Client: This site mixes acidic and basic side chains across helices, strands and loops. How does an antibody fit a surface where a charge that suits one neighbour may repel the next?

Consultant: That is the problem posed by this bacterial ArsR/SmtB family metalloregulator, a transcription factor. Every structure and binding verdict here comes from computation, not experiment.

Client: The target sequence is: MQNEAALFKVLSDQTRLRMAVLLASHGETCVCRLAEALDEPDYKVSRHLGIMRSSGMVEARREGTWMYYKLVEPRHRLEECLQGCFRDCLAKHKTIKADMNRLEKATCAK

The starting antibody Fv is: VH: EVQLVESGGGLVQPGGSLRLSCAASGFTSSSYVLHWVRQAPGKGLEWVARIFLSDGYARYADSVKGRFTISADTSKNTAYLQMNSLRAEDTAVYYCSRYILEGGRYFTVWGQGTLVTVSS VL: DIQMTQSPSSLSASVGDRVTITCRASQDIGYNLAWYQQKPGKAPKLLIYSASSLQSGVPSRFSGSRSGTDFTLTISSLQPEDFATYYCQQSYSFIPTFGQGTKVEIK

Here is the predicted structure of the unmutated complex.
Amino acid sequence: MQNEAALFKVLSDQTRLRMAVLLASHGETCVCRLAEALDEPDYKVSRHLGIMRSSGMVEARREGTWMYYKLVEPRHRLEECLQGCFRDCLAKHKTIKADMNRLEKATCAK
Amino acid sequence: EVQLVESGGGLVQPGGSLRLSCAASGFTSSSYVLHWVRQAPGKGLEWVARIFLSDGYARYADSVKGRFTISADTSKNTAYLQMNSLRAEDTAVYYCSRYILEGGRYFTVWGQGTLVTVSS
Amino acid sequence: DIQMTQSPSSLSASVGDRVTITCRASQDIGYNLAWYQQKPGKAPKLLIYSASSLQSGVPSRFSGSRSGTDFTLTISSLQPEDFATYYCQQSYSFIPTFGQGTKVEIK
């Protein structure tokens, strides 16, 4: 159960949970847009993404000067069910609706 | 480099059965999912089924539920599609395809396909 | 299931033309969309993932964009090898669905 417990430990943080829901719904997203969505500084968002990446929950891709993140594709039923819950259960939460609205409007201006 | 080769297609009468195979070479630990996608002659692409190699959890298109069974033998690097109670509308080229963790749910590796013809 | 509606179903164009193909999702899918090219007798080939990201080895004349639930594939200057059928596919759901396809023919 160590791998399963580690998944839930990563998700126990509100910021990481919010990002997991945004990534599940929106798809691959750059750090800047995530930071604007959460209304948080880029460095805090990057730190949390690092934790999620180290746990195997997200993966990163560099395109030019941009870093993009997405949820790792489900490898088994548990991961698929969790990601389904992010989209189907948590996406209606007031906090997530606000996050998603800011994500859609993000300009990533300097 | 991962390659996928489908086999087992052929001519079969309605109500018959056929088992397709998808042999993988160059398989890596990052290959966790295999899909079957079919294409009727002159028509578009239709997803059929998917299996997780790690736990055998499968999903099926409504059009094939109860008639088709997807399975895998990881020791042989091979996935199977058992097709029962075949109908004329199952006539298609059947592709196996997969994505890797870094590629997302996008079909990056395709076989060449195997033709299944269901006719009297 | 999420329905993907492509338009047009076919188009005729000349080498050098700018070609635009659209795909509409029946619900919000974010950027979870791919574009494929398929030539007769061949398996589909991934061109664009995440709505706008170019797959490795794909020429830069191909591009993708999103406006809400409307997605666009653009070929900036059509080449002889680009005459093919193009499909969109949503990757939002764990059950993928494809558009009906758009056949690009020589004029």

Consultant: Numbering is sequential along each chain. Binder residues carry HC or LC, for heavy or light chain, and unlabelled residues belong to the target. Each trial is compared with the parent, the best design so far.

Client: What happens with LC Tyr49Phe and LC Ser53Phe together?

Consultant: Framework LC Tyr49 and LC Ser53 in CDR-L2 both hydrogen-bond to Arg61, and the tyrosine also lies against it. The pair comes out ahead in the prediction and joins the parent. Both hydrogen bonds go, but both rings touch Arg61, and LC Phe53 reaches Glu63 and Tyr68. Broader coverage of these strands probably compensates, though neither replacement can be credited alone.

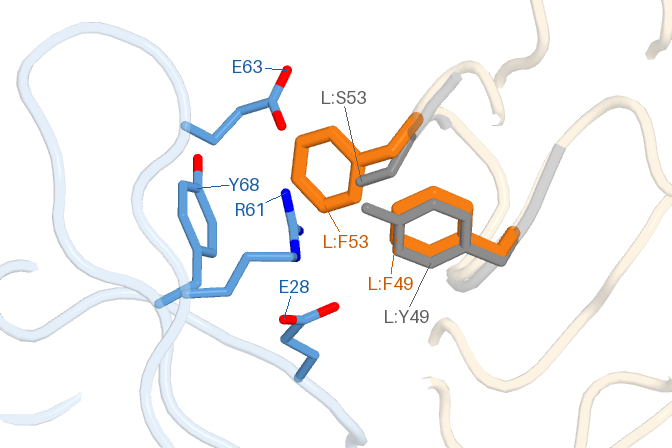
LC Tyr49Phe and LC Ser53Phe near Arg61, Glu63 and Tyr68, with old side chains gray, new ones orange and target residues blue. These views use one predicted model apiece and draw its polar contacts as dashes; the discussion ignores those that don't recur across predictions.

Client: What about LC Phe94Leu?

Consultant: This CDR-L3 ring nestles among Pro74, Glu80, Gln83, Gly84 and Arg87. Leucine ranks far worse, and the model cannot place the binder reliably. Hydrophobicity alone seems insufficient, perhaps because a smaller, branched side chain cannot cover the same surface as a flat ring.

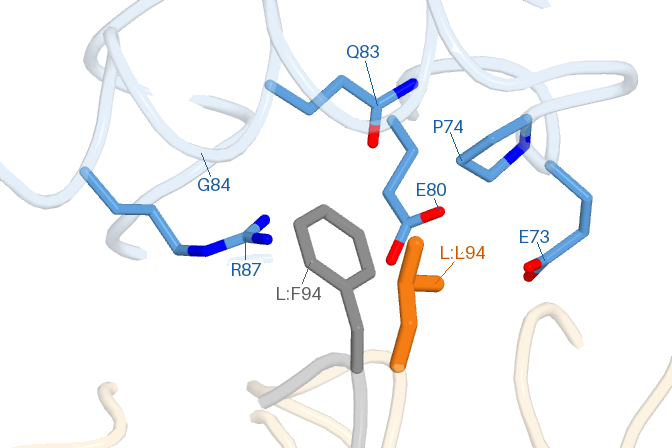
LC Phe94Leu beside Pro74, Glu80, Gln83, Gly84 and Arg87.

Client: How does HC Tyr57Phe fare?

Consultant: The tyrosine, in CDR-H2, rests against Arg77. Removing its hydroxyl is predicted to be neutral, so the parent stays. Phenylalanine keeps that contact, suggesting that the ring does the work.

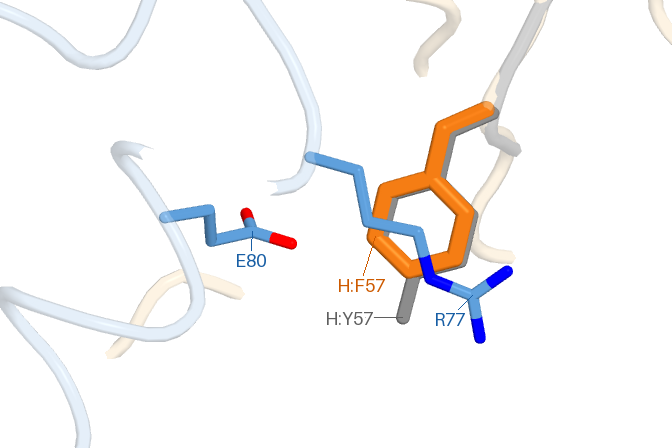
HC Tyr57Phe with Arg77 and Glu80.

Client: Suppose LC Tyr92Gln is combined with LC Phe94Tyr?

Consultant: LC Tyr92 touches Ser25 and Arg87, with a backbone hydrogen bond to the latter, while LC Phe94 occupies its patch between Pro74 and Arg87. The combination falls far behind in the prediction, leaving no dependable binding geometry. Losing one ring and making its neighbour more polar may unsettle CDR-L3, but this trial cannot divide the blame.

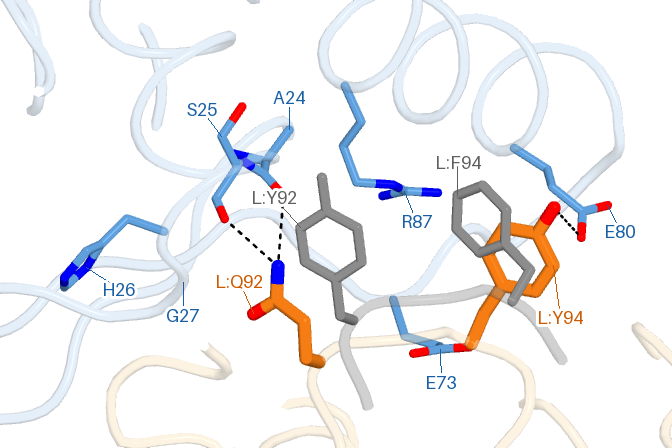
LC Tyr92Gln and LC Phe94Tyr with Ser25, Glu80, Arg87 and nearby target residues.

Client: What does HC Gly103Arg do?

Consultant: This CDR-H3 glycine only grazes Glu59 and Lys70. Arginine is predicted to be beneficial and is carried forward. Its one notable new neighbour is Arg61, a like charge, so the contacts do not explain the gain.

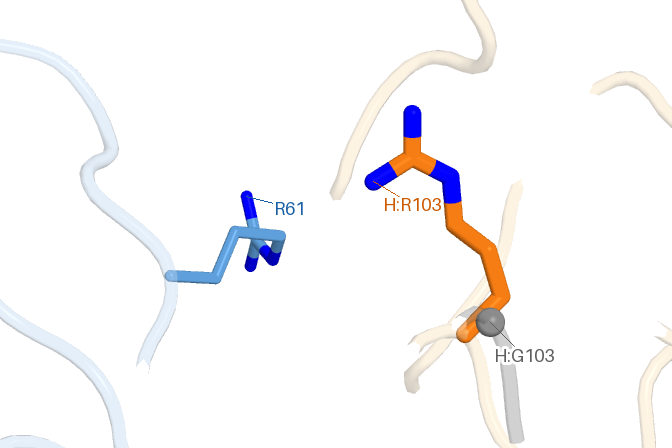
HC Gly103Arg near Arg61.

Client: And HC Gly104Asn together with LC Phe94Tyr?

Consultant: The CDR-H3 glycine makes slight contact with Lys70 and Glu73, and the phenylalanine sits against Pro74 and the helix bearing Glu80. This pair ranks worse. HC Asn104 meets Lys70, while LC Tyr94 hydrogen-bonds to the backbone of Glu80 and Gly84 but loses touch with Pro74, Gln83 and Arg87. The new bonds may not repay that lost packing, though the asparagine could also contribute.

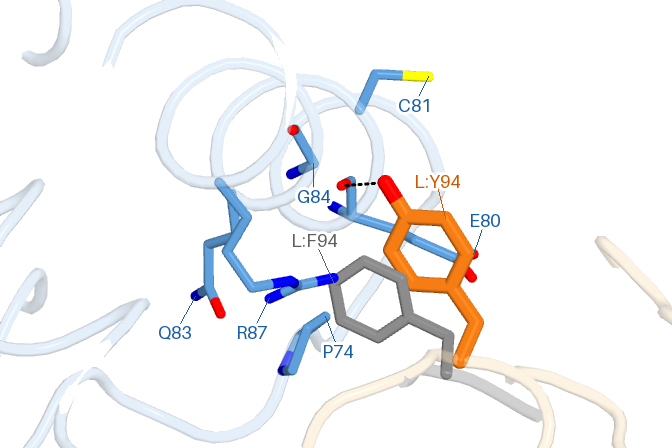
LC Phe94Tyr with Pro74, Glu80, Gln83, Gly84 and Arg87.

Client: What is the prediction for HC Phe52Gly?

Consultant: This CDR-H2 ring lies along the loop of Pro74, Arg75 and His76 and reaches the helix beyond, at Glu80. Glycine is predicted to be strongly deleterious, and the binder's placement becomes uncertain. Deleting the side chain presumably removes a central support and makes the CDR more flexible.

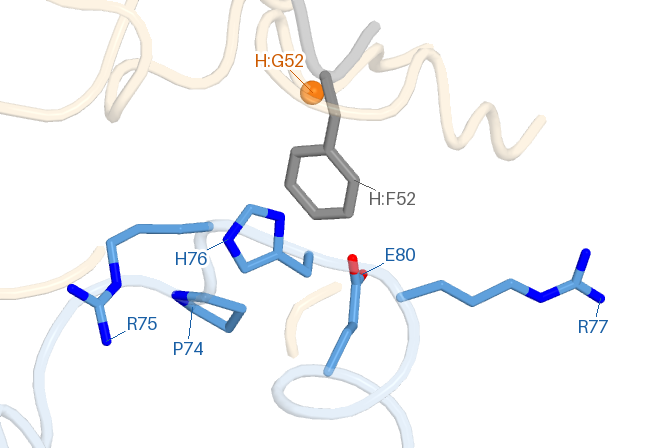
HC Phe52Gly beside Pro74, Arg75, His76, Arg77 and Glu80.

Client: How about HC Tyr57Arg?

Consultant: The parent still has tyrosine against Arg77. Arginine ranks much worse, with no trustworthy model of the complex. Since phenylalanine is tolerated, the likely trouble is losing the ring and bringing a positive charge up to another.

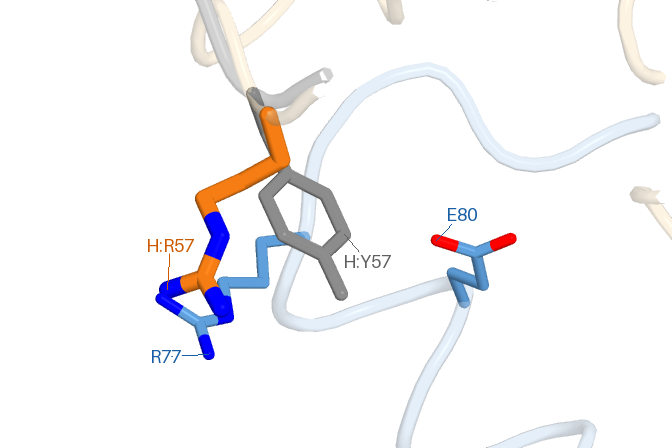
HC Tyr57Arg near Arg77 and Glu80, with the variant laid onto the earlier design's pose.

Client: Where does LC Ser93Tyr land?

Consultant: The serine, between the CDR-L3 rings, just brushes Arg87. Tyrosine comes out behind in the prediction. It makes fuller contact with Arg87, so the contacts alone do not account for the loss. Extra bulk might crowd a loop already engaging that arginine.

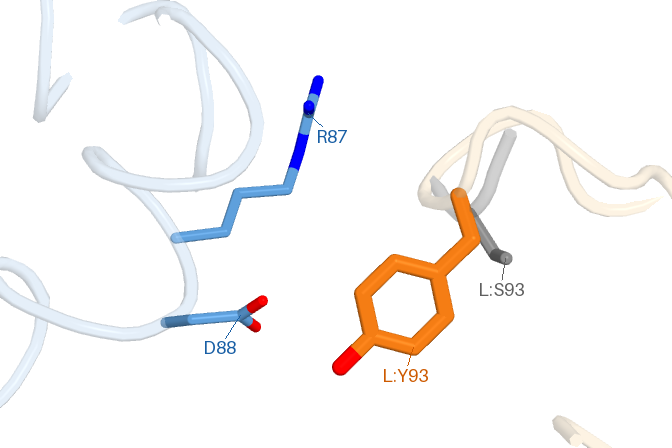
LC Ser93Tyr with Arg87 and Asp88.

Client: What follows from HC Arg105Phe plus LC Tyr92His?

Consultant: HC Arg105 in CDR-H3 holds Glu73 through a salt bridge and a backbone hydrogen bond, although it sits near the like charge of Arg87. LC Tyr92 touches Ser25 and Arg87. Together the replacements are predicted to be deleterious. Histidine keeps the tyrosine's contacts, while HC Phe105 lies against Val72, Glu73 and Pro74 without the polar bonds. HC Leu101 also loses Glu73, and LC Asn32 its bond to the Ser25 backbone. The missing salt bridge is a plausible cause, but it is not isolated.

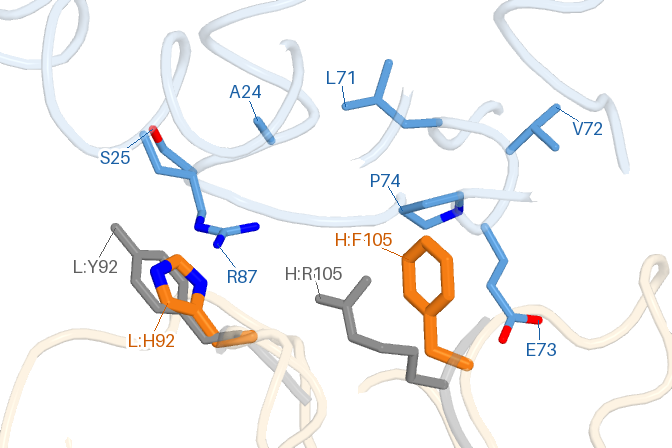
HC Arg105Phe and LC Tyr92His with Ser25, Val72, Glu73, Pro74 and Arg87.

Client: What does HC Phe52Leu give?

Consultant: The parent's ring spans the stretch from Pro74 to Glu80. Leucine comes out far behind in the prediction. It retains only Pro74 and Arg75, while HC Tyr32 loses Arg75 and LC Phe94 loses Gly84. As with glycine, the ring's breadth seems to be missed, and the effect spreads to both chains.

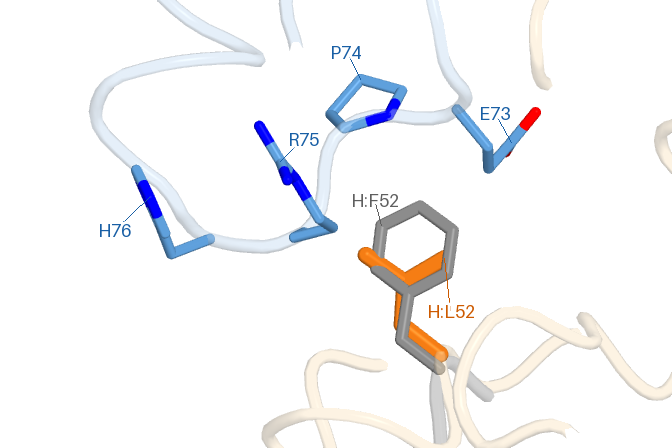
HC Phe52Leu with Glu73, Pro74, Arg75 and His76, the old binder laid onto the new pose.

Client: And HC Leu101Lys?

Consultant: This CDR-H3 leucine touches Glu73 and Arg75, and its backbone hydrogen-bonds to Lys70. Lysine ranks about level, so leucine stays. The backbone bond survives and a salt bridge to Glu59 forms, but the leucine's packing goes and HC Glu102 now sits near the like charge of Glu59. These effects may cancel.

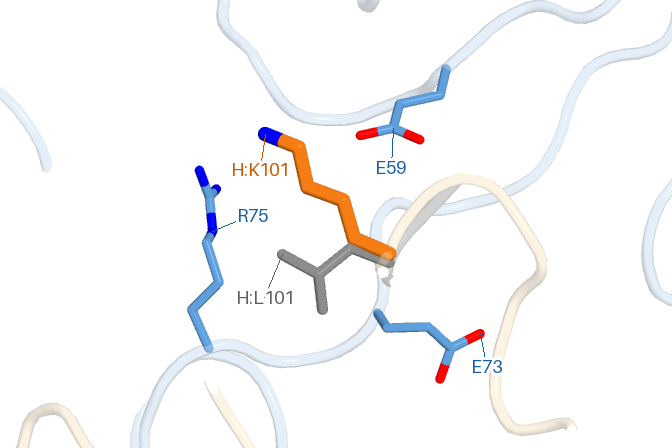
HC Leu101Lys among Glu59, Glu73 and Arg75.

Client: What happens when HC Phe52Val accompanies LC Ser50Arg?

Consultant: The phenylalanine covers the Pro74 loop, and the CDR-L2 serine hydrogen-bonds to Glu28. The prediction puts this pair far behind. The binder shifts, with valine scarcely reaching Glu73 and Pro74 and LC Arg50 bonding to the His26 backbone. HC Arg50 switches its salt bridge from Glu80 to Glu73, and HC Tyr32 and HC Ser54 lose Arg75, although HC Asp55 gains it. This fits the other results of shrinking HC Phe52, but the light-chain replacement's share is unknown.

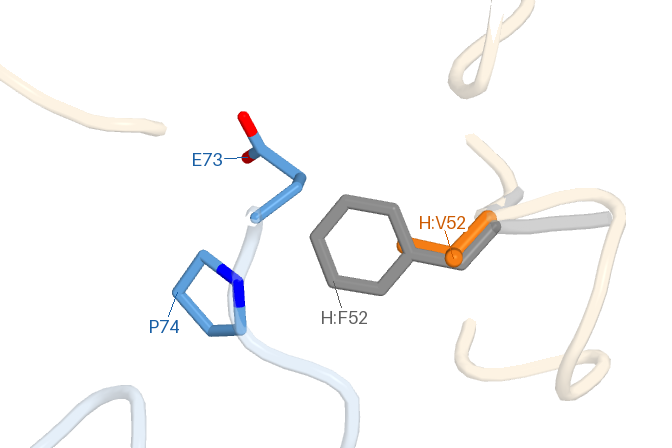
HC Phe52Val near Glu73 and Pro74, with the old binder laid onto the new pose.

Client: What about LC Phe94Tyr by itself?

Consultant: The original ring contacts Pro74, Glu80, Gln83, Gly84 and Arg87. Adding the hydroxyl ranks worse. Tyrosine hydrogen-bonds to Gln83 and Arg87 and still touches Pro74 and Glu80, but no longer Gly84. The hydroxyl may displace a closely fitted ring. This replacement could therefore explain some of the loss in both earlier pairs containing it.

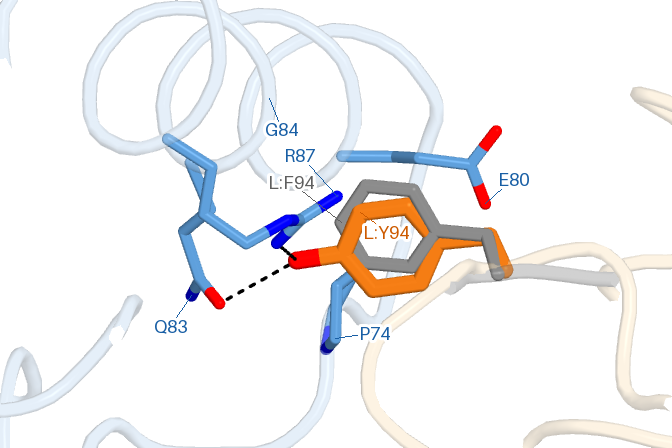
LC Phe94Tyr with Pro74, Glu80, Gln83, Gly84 and Arg87.

Client: How does LC Tyr31Arg compare?

Consultant: This CDR-L1 tyrosine leans on His26, and their backbones share a hydrogen bond. Arginine comes out ahead in the prediction and enters the parent. Both interactions persist, so the contacts offer no clear reason. Attraction to nearby Glu28 is conceivable, although no salt bridge appears.

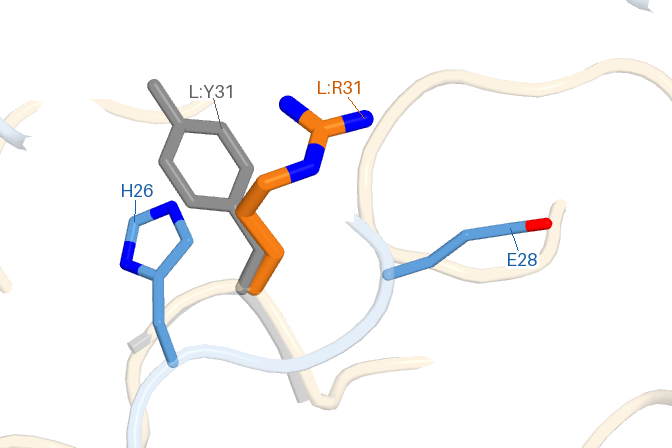
LC Tyr31Arg beside His26 and Glu28.

Client: And LC Phe94Glu?

Consultant: The phenylalanine still fills the patch bordered by Pro74, Glu80 and Arg87. Glutamate is predicted to be strongly deleterious, and no reliable arrangement emerges. Despite the nearby arginine, it probably suffers from losing the ring and putting a negative charge beside Glu80.

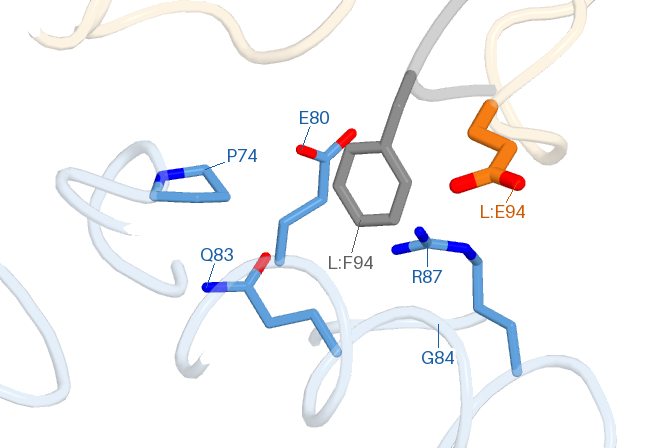
LC Phe94Glu among Pro74, Glu80, Gln83, Gly84 and Arg87.

Client: Which design is best overall?

Consultant: The one carrying LC Tyr49Phe, LC Ser53Phe, HC Gly103Arg and LC Tyr31Arg. It ranks far better than the start, with a confidently modelled interface.

Its sequence is: VH: EVQLVESGGGLVQPGGSLRLSCAASGFTSSSYVLHWVRQAPGKGLEWVARIFLSDGYARYADSVKGRFTISADTSKNTAYLQMNSLRAEDTAVYYCSRYILERGRYFTVWGQGTLVTVSS VL: DIQMTQSPSSLSASVGDRVTITCRASQDIGRNLAWYQQKPGKAPKLLIFSASFLQSGVPSRFSGSRSGTDFTLTISSLQPEDFATYYCQQSYSFIPTFGQGTKVEIK

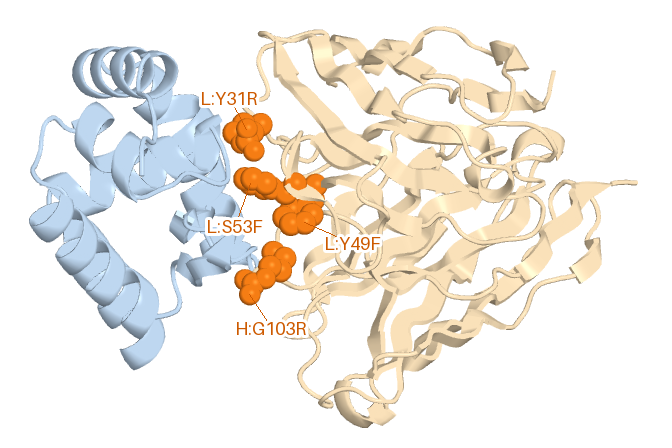
The whole final complex, with the target pale blue, the binder pale orange and side chains that differ from the start as orange spheres.

Client: So what does this target want from a binder?

Consultant: The predictions favor phenylalanine at HC 52 and LC 94, covering the Pro74 loop and the adjoining helix. They favor a ring at HC 57 against Arg77, with or without a hydroxyl, and paired phenylalanines at LC 49 and LC 53 over Arg61. Around these, the best model keeps salt bridges from HC Arg50 and HC Arg59 to Glu80, HC Arg105 to Glu73 and LC Arg66 to Glu104, along with LC Tyr92 against Arg87, though none is tested alone. Arginine is favored at HC 103 and LC 31 for unclear reasons, and HC 101 accepts leucine or lysine.

The predictions argue against smaller side chains at HC 52, leucine, tyrosine or glutamate at LC 94, arginine at HC 57, and a bulky ring at LC 93. Above all, they favor preserving the fit of the central rings, even where a replacement offers new hydrogen bonds.